# A nanobody against the helical face of YhbY

How can a binder cover small hydrophobic side chains when charged ones lie right beside them? This site on YhbY, a bacterial RNA-binding protein involved in ribosome assembly, mixes alanine and valine with lysine and glutamate on neighboring helices, bordered by loops. Burying nonpolar surface is generally favorable, but a charge stripped of water needs a partner.

The target sequence: MLTPKQRKYLEKEAHEMTPTAFIGKNGLTATVVHAVVENIDKNELIKVKIQKDAPVDKREAAQKIAEASGAEIVRIIGGTIILFKPLKENSRFPLP

The starting nanobody: QVQLVESGGGLVQAGGSLRLSCGASGTSFRLVSWGWYRQASGKQRELVASIRIDKNTDYADSVKGRFTISRDNAKNTVYLQMNSLKPEDTAVYYCKALTLSEDGLDEYWGQGTQVTVSS

The predicted pose of the binder on its target:
């Protein structure tokens, strides 16, 4: 579980990032899940964009995708989910 | 389709232990994560413990140090070892599974099992 201080640090680090995965009109498909897993395993900190026509509740979708990818939810803002999964060694994002 | 079956509930004296089990059956799915939830009479359902495929666990503050969640991936089964039980642990306990299939992520719930802790 991330502390408030850790969330603030990660939000700052994510500020300039663009989304690398998208949840569209077909929802949380296997293709979307695999894309999130690949991206977060490589990059540790990513943004996932929920498109306007996605038939999902934002909080539920964030929880499910975090569970499926082994990530923590940093923040849900607008249609964007910020996810964090640090590498076990040599993480680019040393938590405060 | 996936079906979940809980077992292991019952009546126990305060300070005692119970072990809940939940098995998943069905075809063409992979277990992503499990959760145990409970609902006491007149209250909302609450998360008790969860375990992900990477075995990362999370616990409600009220059960930390007393309850342990574990999973057996070969048997598609999740367990909840409940030690040092208190009357306030009395509730219906539900297992939840998050699965991944060709159709994406789906969530399944068991029927619930009653746990009653007497003083």
């Amino acid at each position: 579980m991330l502390t408030p201080k850790q969330r603030k640090y990660l939000e700052k680090e994510a500020h300039e990032m663009t989304p690398t995965a998208f949840i569209g009109k077909n929802g949380l498909t296997a293709t979307v899940v695999h894309a999130v897993v690949e991206n977060i395993d490589k990059n540790e900190l990513i943004k996932v964009k929920i498109q306007k026509d996605a038939p999902v509740d934002k909080r539920e979708a964030a929880q499910k995708i975090a569970e499926a990818s082994g990530a923590e939810i940093v923040r849900i803002i607008g249609g964007t989910i910020i996810l964090f999964k640090p590498l076990k060694e040599n993480s680019r994002f040393p938590l405060p | 389709q996936v079906q979940l079956v809980e077992s292991g509930g019952g009546l126990v004296q305060a300070g005692g232990s119970l072990r809940l089990s939940c098995g998943a059956s069905g075809t063409s799915f992979r277990l992503v994560s499990w959760g145990w939830y409970r609902q006491a009479s007149g209250k909302q359902r609450e998360l008790v413990a969860s375990i992900r495929i990477d075995k990362n666990t999370d616990y409600a503050d009220s059960v930390k140090g007393r309850f342990t969640i574990s999973r057996d991936n070969a048997k598609n089964t999740v367990y909840l070892q409940m030690n040092s039980l208190k009357p306030e642990d009395t509730a219906v306990y539900y297992c939840k599974a998050l699965t991944l299939s060709e159709d994406g992520l789906d969530e399944y719930w068991g029927q619930g099992t009653q746990v009653t802790v007497s003083s």

Every structure and every verdict on binding here comes from computation, not measurement. Residues are numbered sequentially along each chain, without an antibody numbering scheme.

At the start, the binder's V32, S33, R52 and L98 gather around target E67. Binder L100 rests on target V33, while binder L105 lies against target V33, K64 and A68 and shares a backbone hydrogen bond with target L28. Each mutant is made from, and compared with, the incumbent, meaning the best design so far.

## CDR1 and CDR2 at the end of a target helix

What happens when the binder takes S33->A, D54->E and D103->E together? The result is a predicted loss. In CDR1, A33 still touches target E67 but lacks the hydroxyl that hydrogen-bonded to it. In CDR2, E54 gains a salt bridge to target K85, while R52 loses its contact with target E67 and its hydrogen bond to the target A66 backbone. CDR3 position 103 grazes target L28 either way. The lost bonds may outweigh the new bridge, though no single mutation can be blamed.

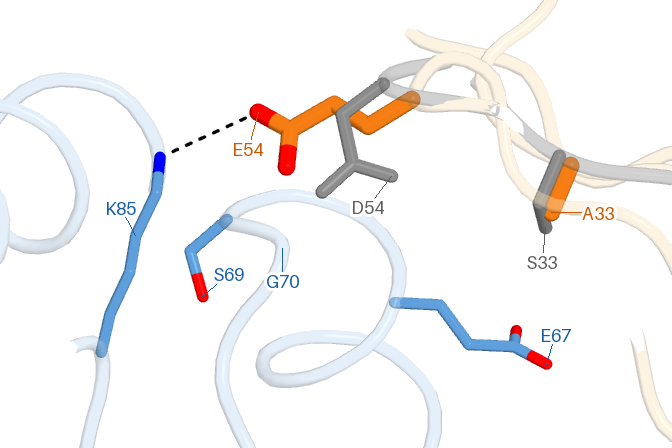
Binder mutations S33->A and D54->E near target E67, S69, G70 and K85, with old side chains gray, new ones orange and target residues blue. Dashes in these pictures mark polar contacts in a single prediction; the text counts only contacts that most of the models share.

How does the combination S33->Y, T99->R and D103->E fare? This mutant is expected to be a stronger binder and becomes the incumbent. Y33 lies against target E67 without serine's hydrogen bond, and the binder's framework Y37 now supplies one. Binder R52 shifts from target A66 and E67 toward S69 and K85. In CDR3, position 99 has no lasting contact before or after, and E103 only brushes target L28 and T29. The rearrangement around E67 is a plausible cause, but the three mutations share the credit.

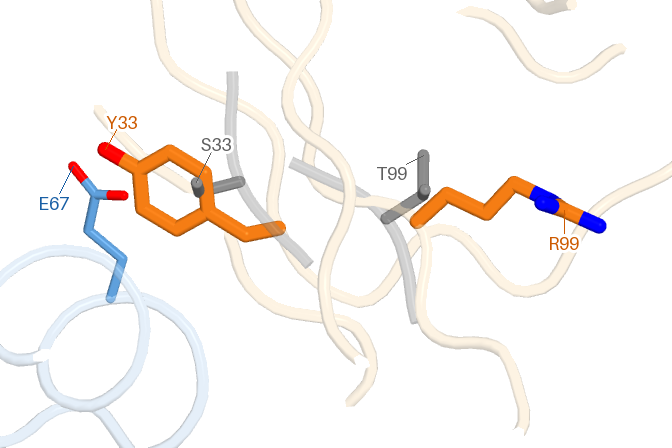
Binder mutations S33->Y and T99->R, shown with target E67.

What does R52->K do in CDR2? It brings a predicted loss, so arginine stays. R52 contacts target S69 and G70, whereas lysine keeps only G70. Arginine's broad, flat end may cover the helix terminus well enough to offset sitting near the positive charge of target K85.

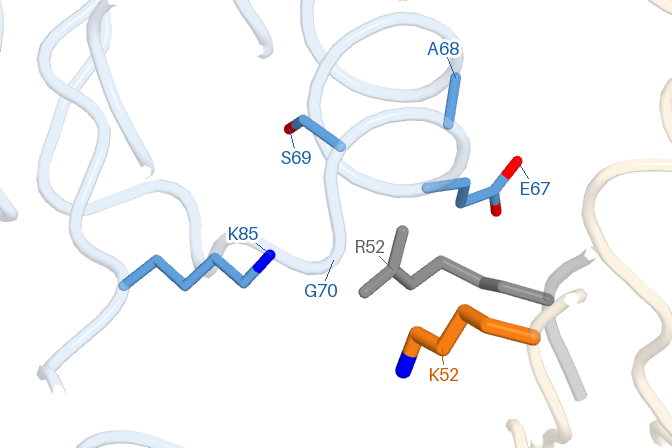
Binder mutation R52->K beside target E67, A68, S69, G70 and K85.

What follows from Y33->R in CDR1? A much weaker binder is expected. Tyrosine rests against target E67, but the arginine mutant cannot be placed on the target with confidence. Although a positive charge beside glutamate looks attractive, the ring's shape may matter more here than an opposite charge.

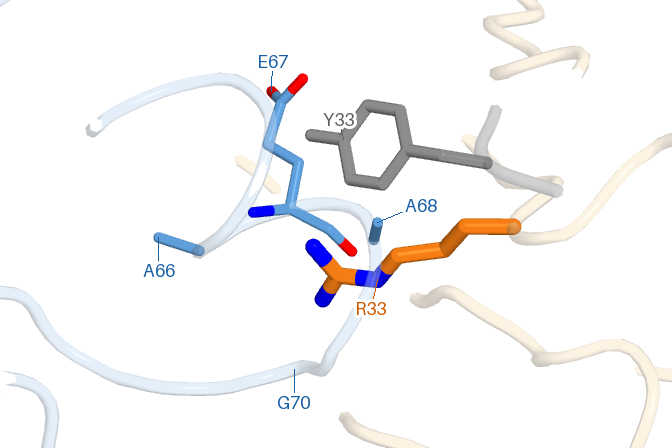
Binder mutation Y33->R near target A66, E67, A68 and G70.

And Y33->F at the same position? Predicted binding is essentially unchanged, and the incumbent keeps tyrosine. Phenylalanine meets target E67 as tyrosine does, and binder L100 picks up a contact with target H34. This suggests that the ring does the work and the hydroxyl adds little.

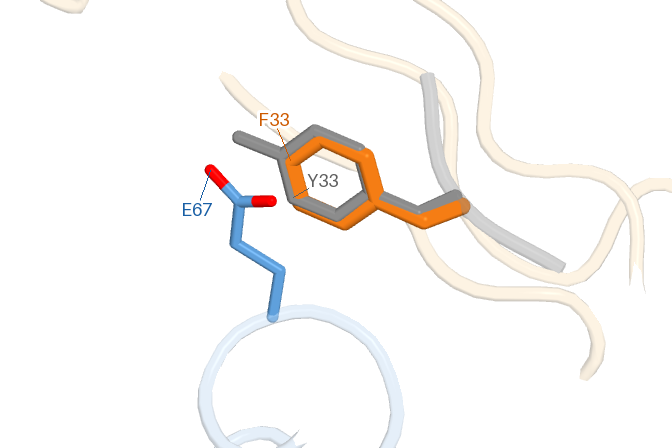
Binder mutation Y33->F beside target E67.

## CDR3 and the rim of the interface

How does CDR3 respond to L98->Y, L100->W and L105->V? The predicted loss is large. In the incumbent, L98 touches target K64, L100 covers target A30 and V33, and L105 sits among target V33, K64 and A68. The mutant has no reliable bound arrangement to inspect. Enlarging two leucines and shortening the third may spoil the fit to this surface, but their effects cannot be separated.

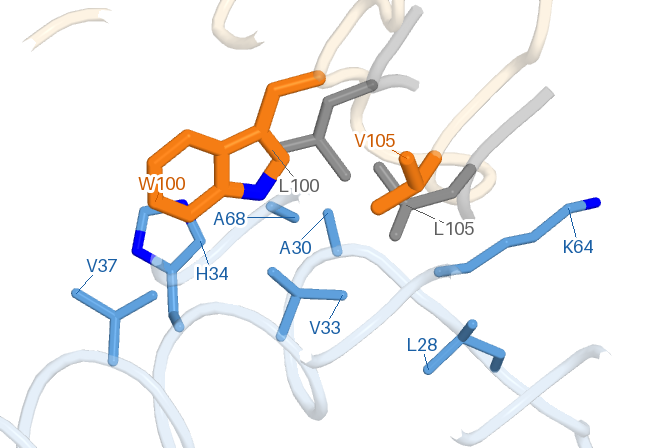
Binder mutations L105->V and L100->W among target L28, A30, V33, H34, V37, K64 and A68.

What is the effect of R30->G in CDR1? The prediction stays about level, and the mutation is not carried forward. Binder R30 only skims target H34, and glycine makes no lasting contact, so this side chain seems dispensable. Binder L105 also loses its backbone hydrogen bond to target K64, at no evident cost.

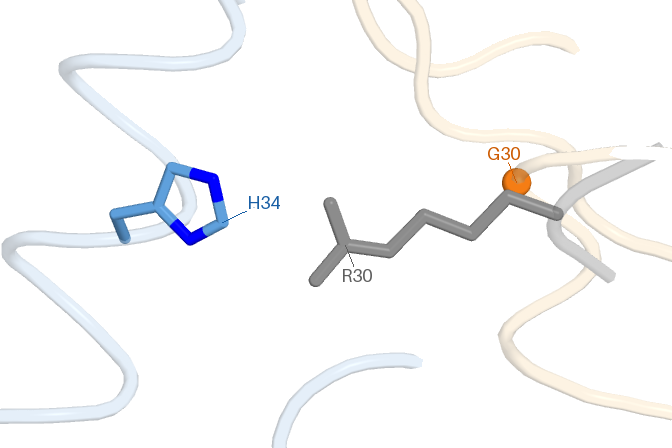
Binder mutation R30->G near target H34.

What comes of G104->A in CDR3? It gives a large predicted gain, and A104 joins the incumbent. Its own contacts explain little: glycine lightly touches target L28, T29 and A30, and alanine just the first two. Next door, however, binder L105 gives up target A68, settles against target L28 and regains the backbone hydrogen bond to it seen in the starting design. Alanine allows fewer backbone conformations than glycine, so it may hold the loop in a shape suited to that pairing.

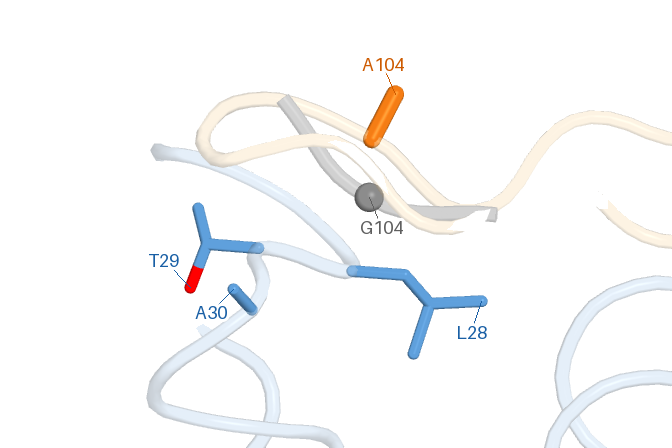
Binder mutation G104->A beside target L28, T29 and A30.

## Around target K64 and E67

What does K96->Y do at the base of CDR3? This mutant is expected to be a far weaker binder. In the incumbent, K96 forms a salt bridge with target E67, and with tyrosine no convincing complex emerges. A glutamate surrounded by binder side chains probably needs the countercharge, which a neutral ring cannot supply.

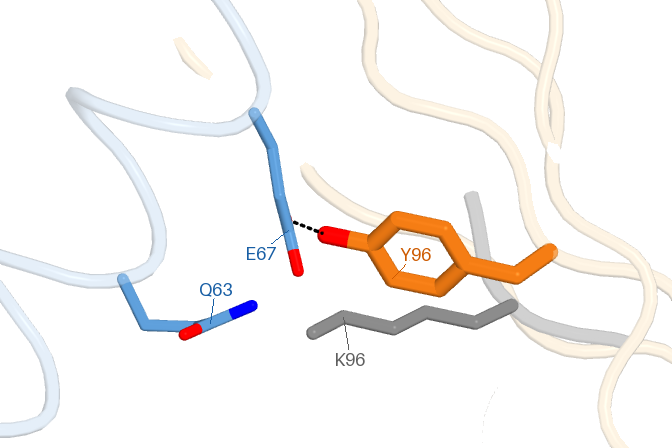
Binder mutation K96->Y near target Q63 and E67.

How do Y33->N, L100->R and D106->Y fare together? They produce a large predicted loss. Beforehand, binder Y33 lies on target E67, binder L100 covers target A30 and V33, and binder D106 grazes target K64. Afterward, the binder's placement is uncertain. Removing the ring and putting a charge over nonpolar surface are both plausible causes, though neither is tested alone here.

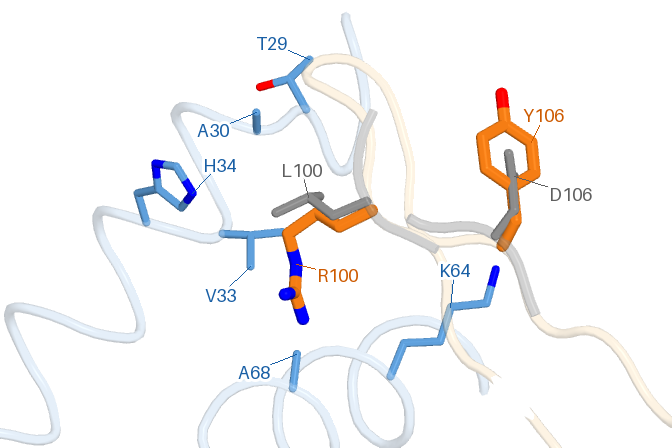
Binder mutations L100->R and D106->Y, overlaid on the incumbent's pose, with target T29, A30, V33, H34, K64 and A68.

With A104 now in the binder, what does Y33->F do? Once again the prediction hardly moves, and tyrosine remains. Either ring leans on target E67, which supports the inference that the hydroxyl is optional.

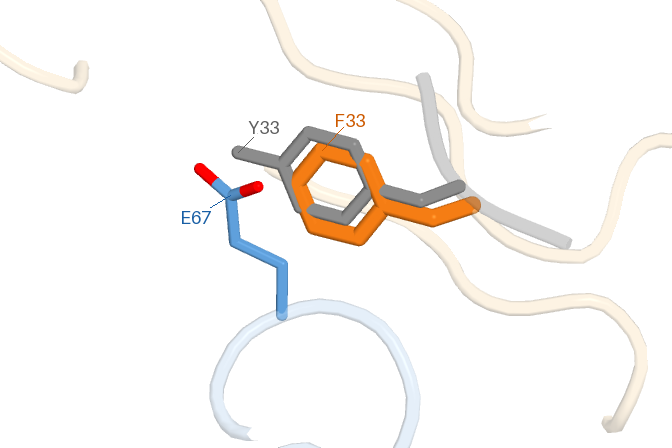
Binder mutation Y33->F, shown with target E67.

What is the effect of E107->A in CDR3? A stronger binder is expected, and this mutant becomes the incumbent. Binder E107 touches target K64 but also lies near target E60, another negative charge. Alanine scarcely reaches K64 and removes that pairing of like charges. Meanwhile, binder K96 fits more closely against target E67, and binder L98 gains contact with target A68. Relief of repulsion probably lets this part of the loop settle onto the helix.

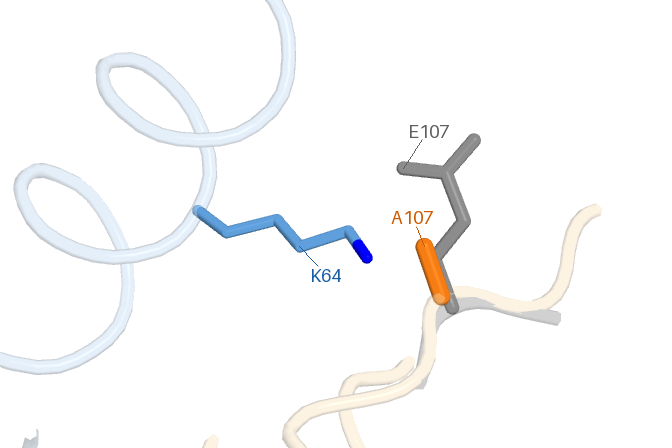
Binder mutation E107->A beside target K64.

## The tip and stem of CDR3

What happens with N56->S in CDR2, plus E102->P and D106->N in CDR3? Predicted binding is about the same, so the incumbent stands. Binder position 56 loses a glancing contact with target K88, and position 106 keeps one with target K64. Binder P102 preserves the backbone hydrogen bond that E102 makes with target A30. Proline has no amide hydrogen to donate, so the bond presumably uses its carbonyl and has little need of the glutamate side chain.

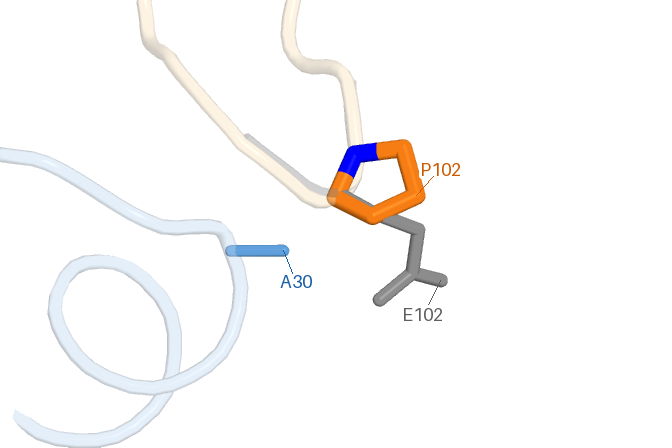
Binder mutation E102->P beside target A30.

How does the binder respond to L105->R? The outcome is a steep predicted loss. Leucine nestles among target L28, V33 and K64, while its backbone hydrogen-bonds to L28 and K64. The arginine mutant yields no trustworthy pose. A long, charged side chain is probably hard to bury in this largely nonpolar spot and may dislodge the backbone as well.

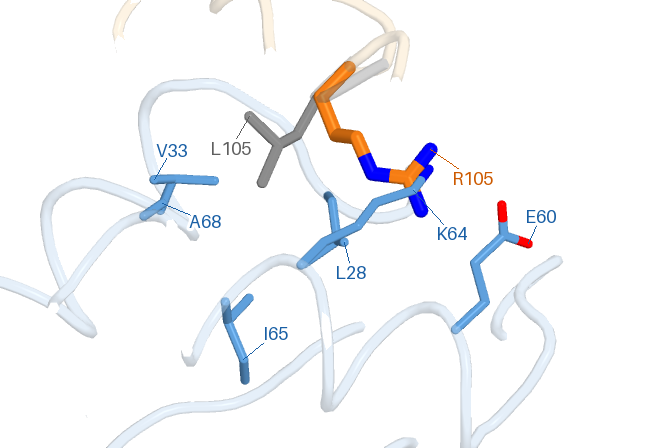
Binder mutation L105->R, overlaid on the incumbent's pose, with target L28, V33, E60, K64, I65 and A68.

What follows from K96->R, E102->N and A107->D? The mutant is expected to be a much weaker binder. R96 keeps the salt bridge to target E67, and D107 adds one to target K64, but the binder shifts. N102 loses the backbone bond to target A30, binder L105 loses its bond to target L28, and binder Y37 and L98 let go of target E67 and K64, respectively. The added bridge and a new hydrogen bond from binder S101 to target H34 apparently cannot compensate. Which mutation drives the shift is unresolved.

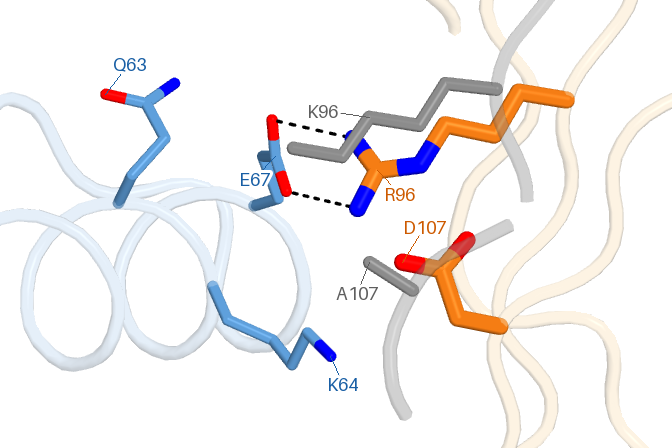
Binder mutations K96->R and A107->D near target Q63, K64 and E67.

What does L98->K do in CDR3? A large loss is predicted, and leucine stays. L98 lies against target K64 and A68, whereas the lysine mutant has no dependable placement. Leucine can cover alanine and the hydrocarbon stretch of the target's lysine, while a second lysine would likely bring repulsion and a cost for shedding water.

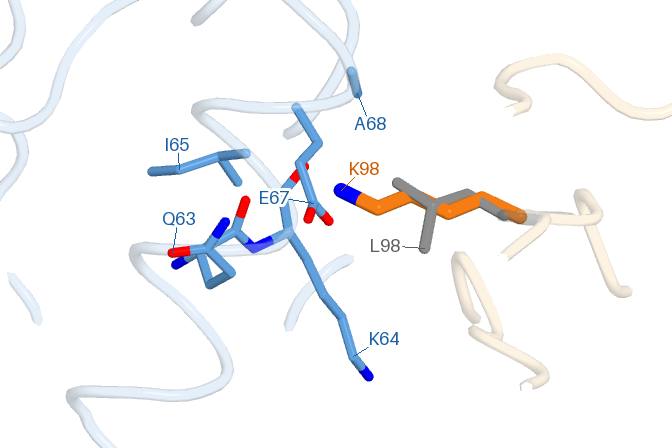
Binder mutation L98->K, overlaid on the incumbent's pose, with target Q63, K64, I65, E67 and A68.

## The whole interface

The best design overall carries S33->Y, T99->R, D103->E, G104->A and E107->A. It is expected to be a far stronger binder than the starting nanobody, and its interface is modelled with confidence.

Its sequence: QVQLVESGGGLVQAGGSLRLSCGASGTSFRLVYWGWYRQASGKQRELVASIRIDKNTDYADSVKGRFTISRDNAKNTVYLQMNSLKPEDTAVYYCKALRLSEEALDAYWGQGTQVTVSS

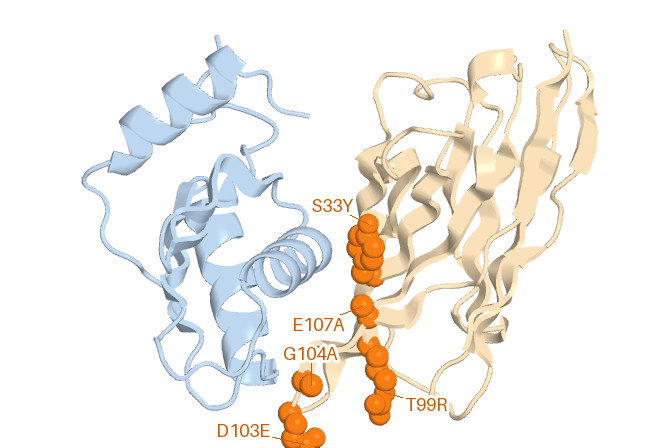
The final complex, with the target pale blue, the binder pale orange and the side chains that differ from the start as orange spheres.

The predictions favor a binder that surrounds target E67 with a positive charge from K96, a hydrogen bond from Y37 and an aromatic ring at position 33, either tyrosine or phenylalanine. At binder position 52, they prefer arginine to lysine for covering target S69 and G70.

Along CDR3, they favor keeping leucines at 98, 100 and 105 over the nonpolar surface offered by target L28, A30, V33, A68 and the stem of K64. Backbone bonds from binder positions 102 and 105 to target A30 and L28 appear to secure this loop. Alanine is preferred to glycine at binder position 104, probably for loop shape, and to glutamate at 107, near target E60.

The predictions argue against a positive charge at binder position 33, 98 or 105, against replacing the charge at 96 with a ring, and against gaining a salt bridge at the expense of existing hydrogen bonds and packing.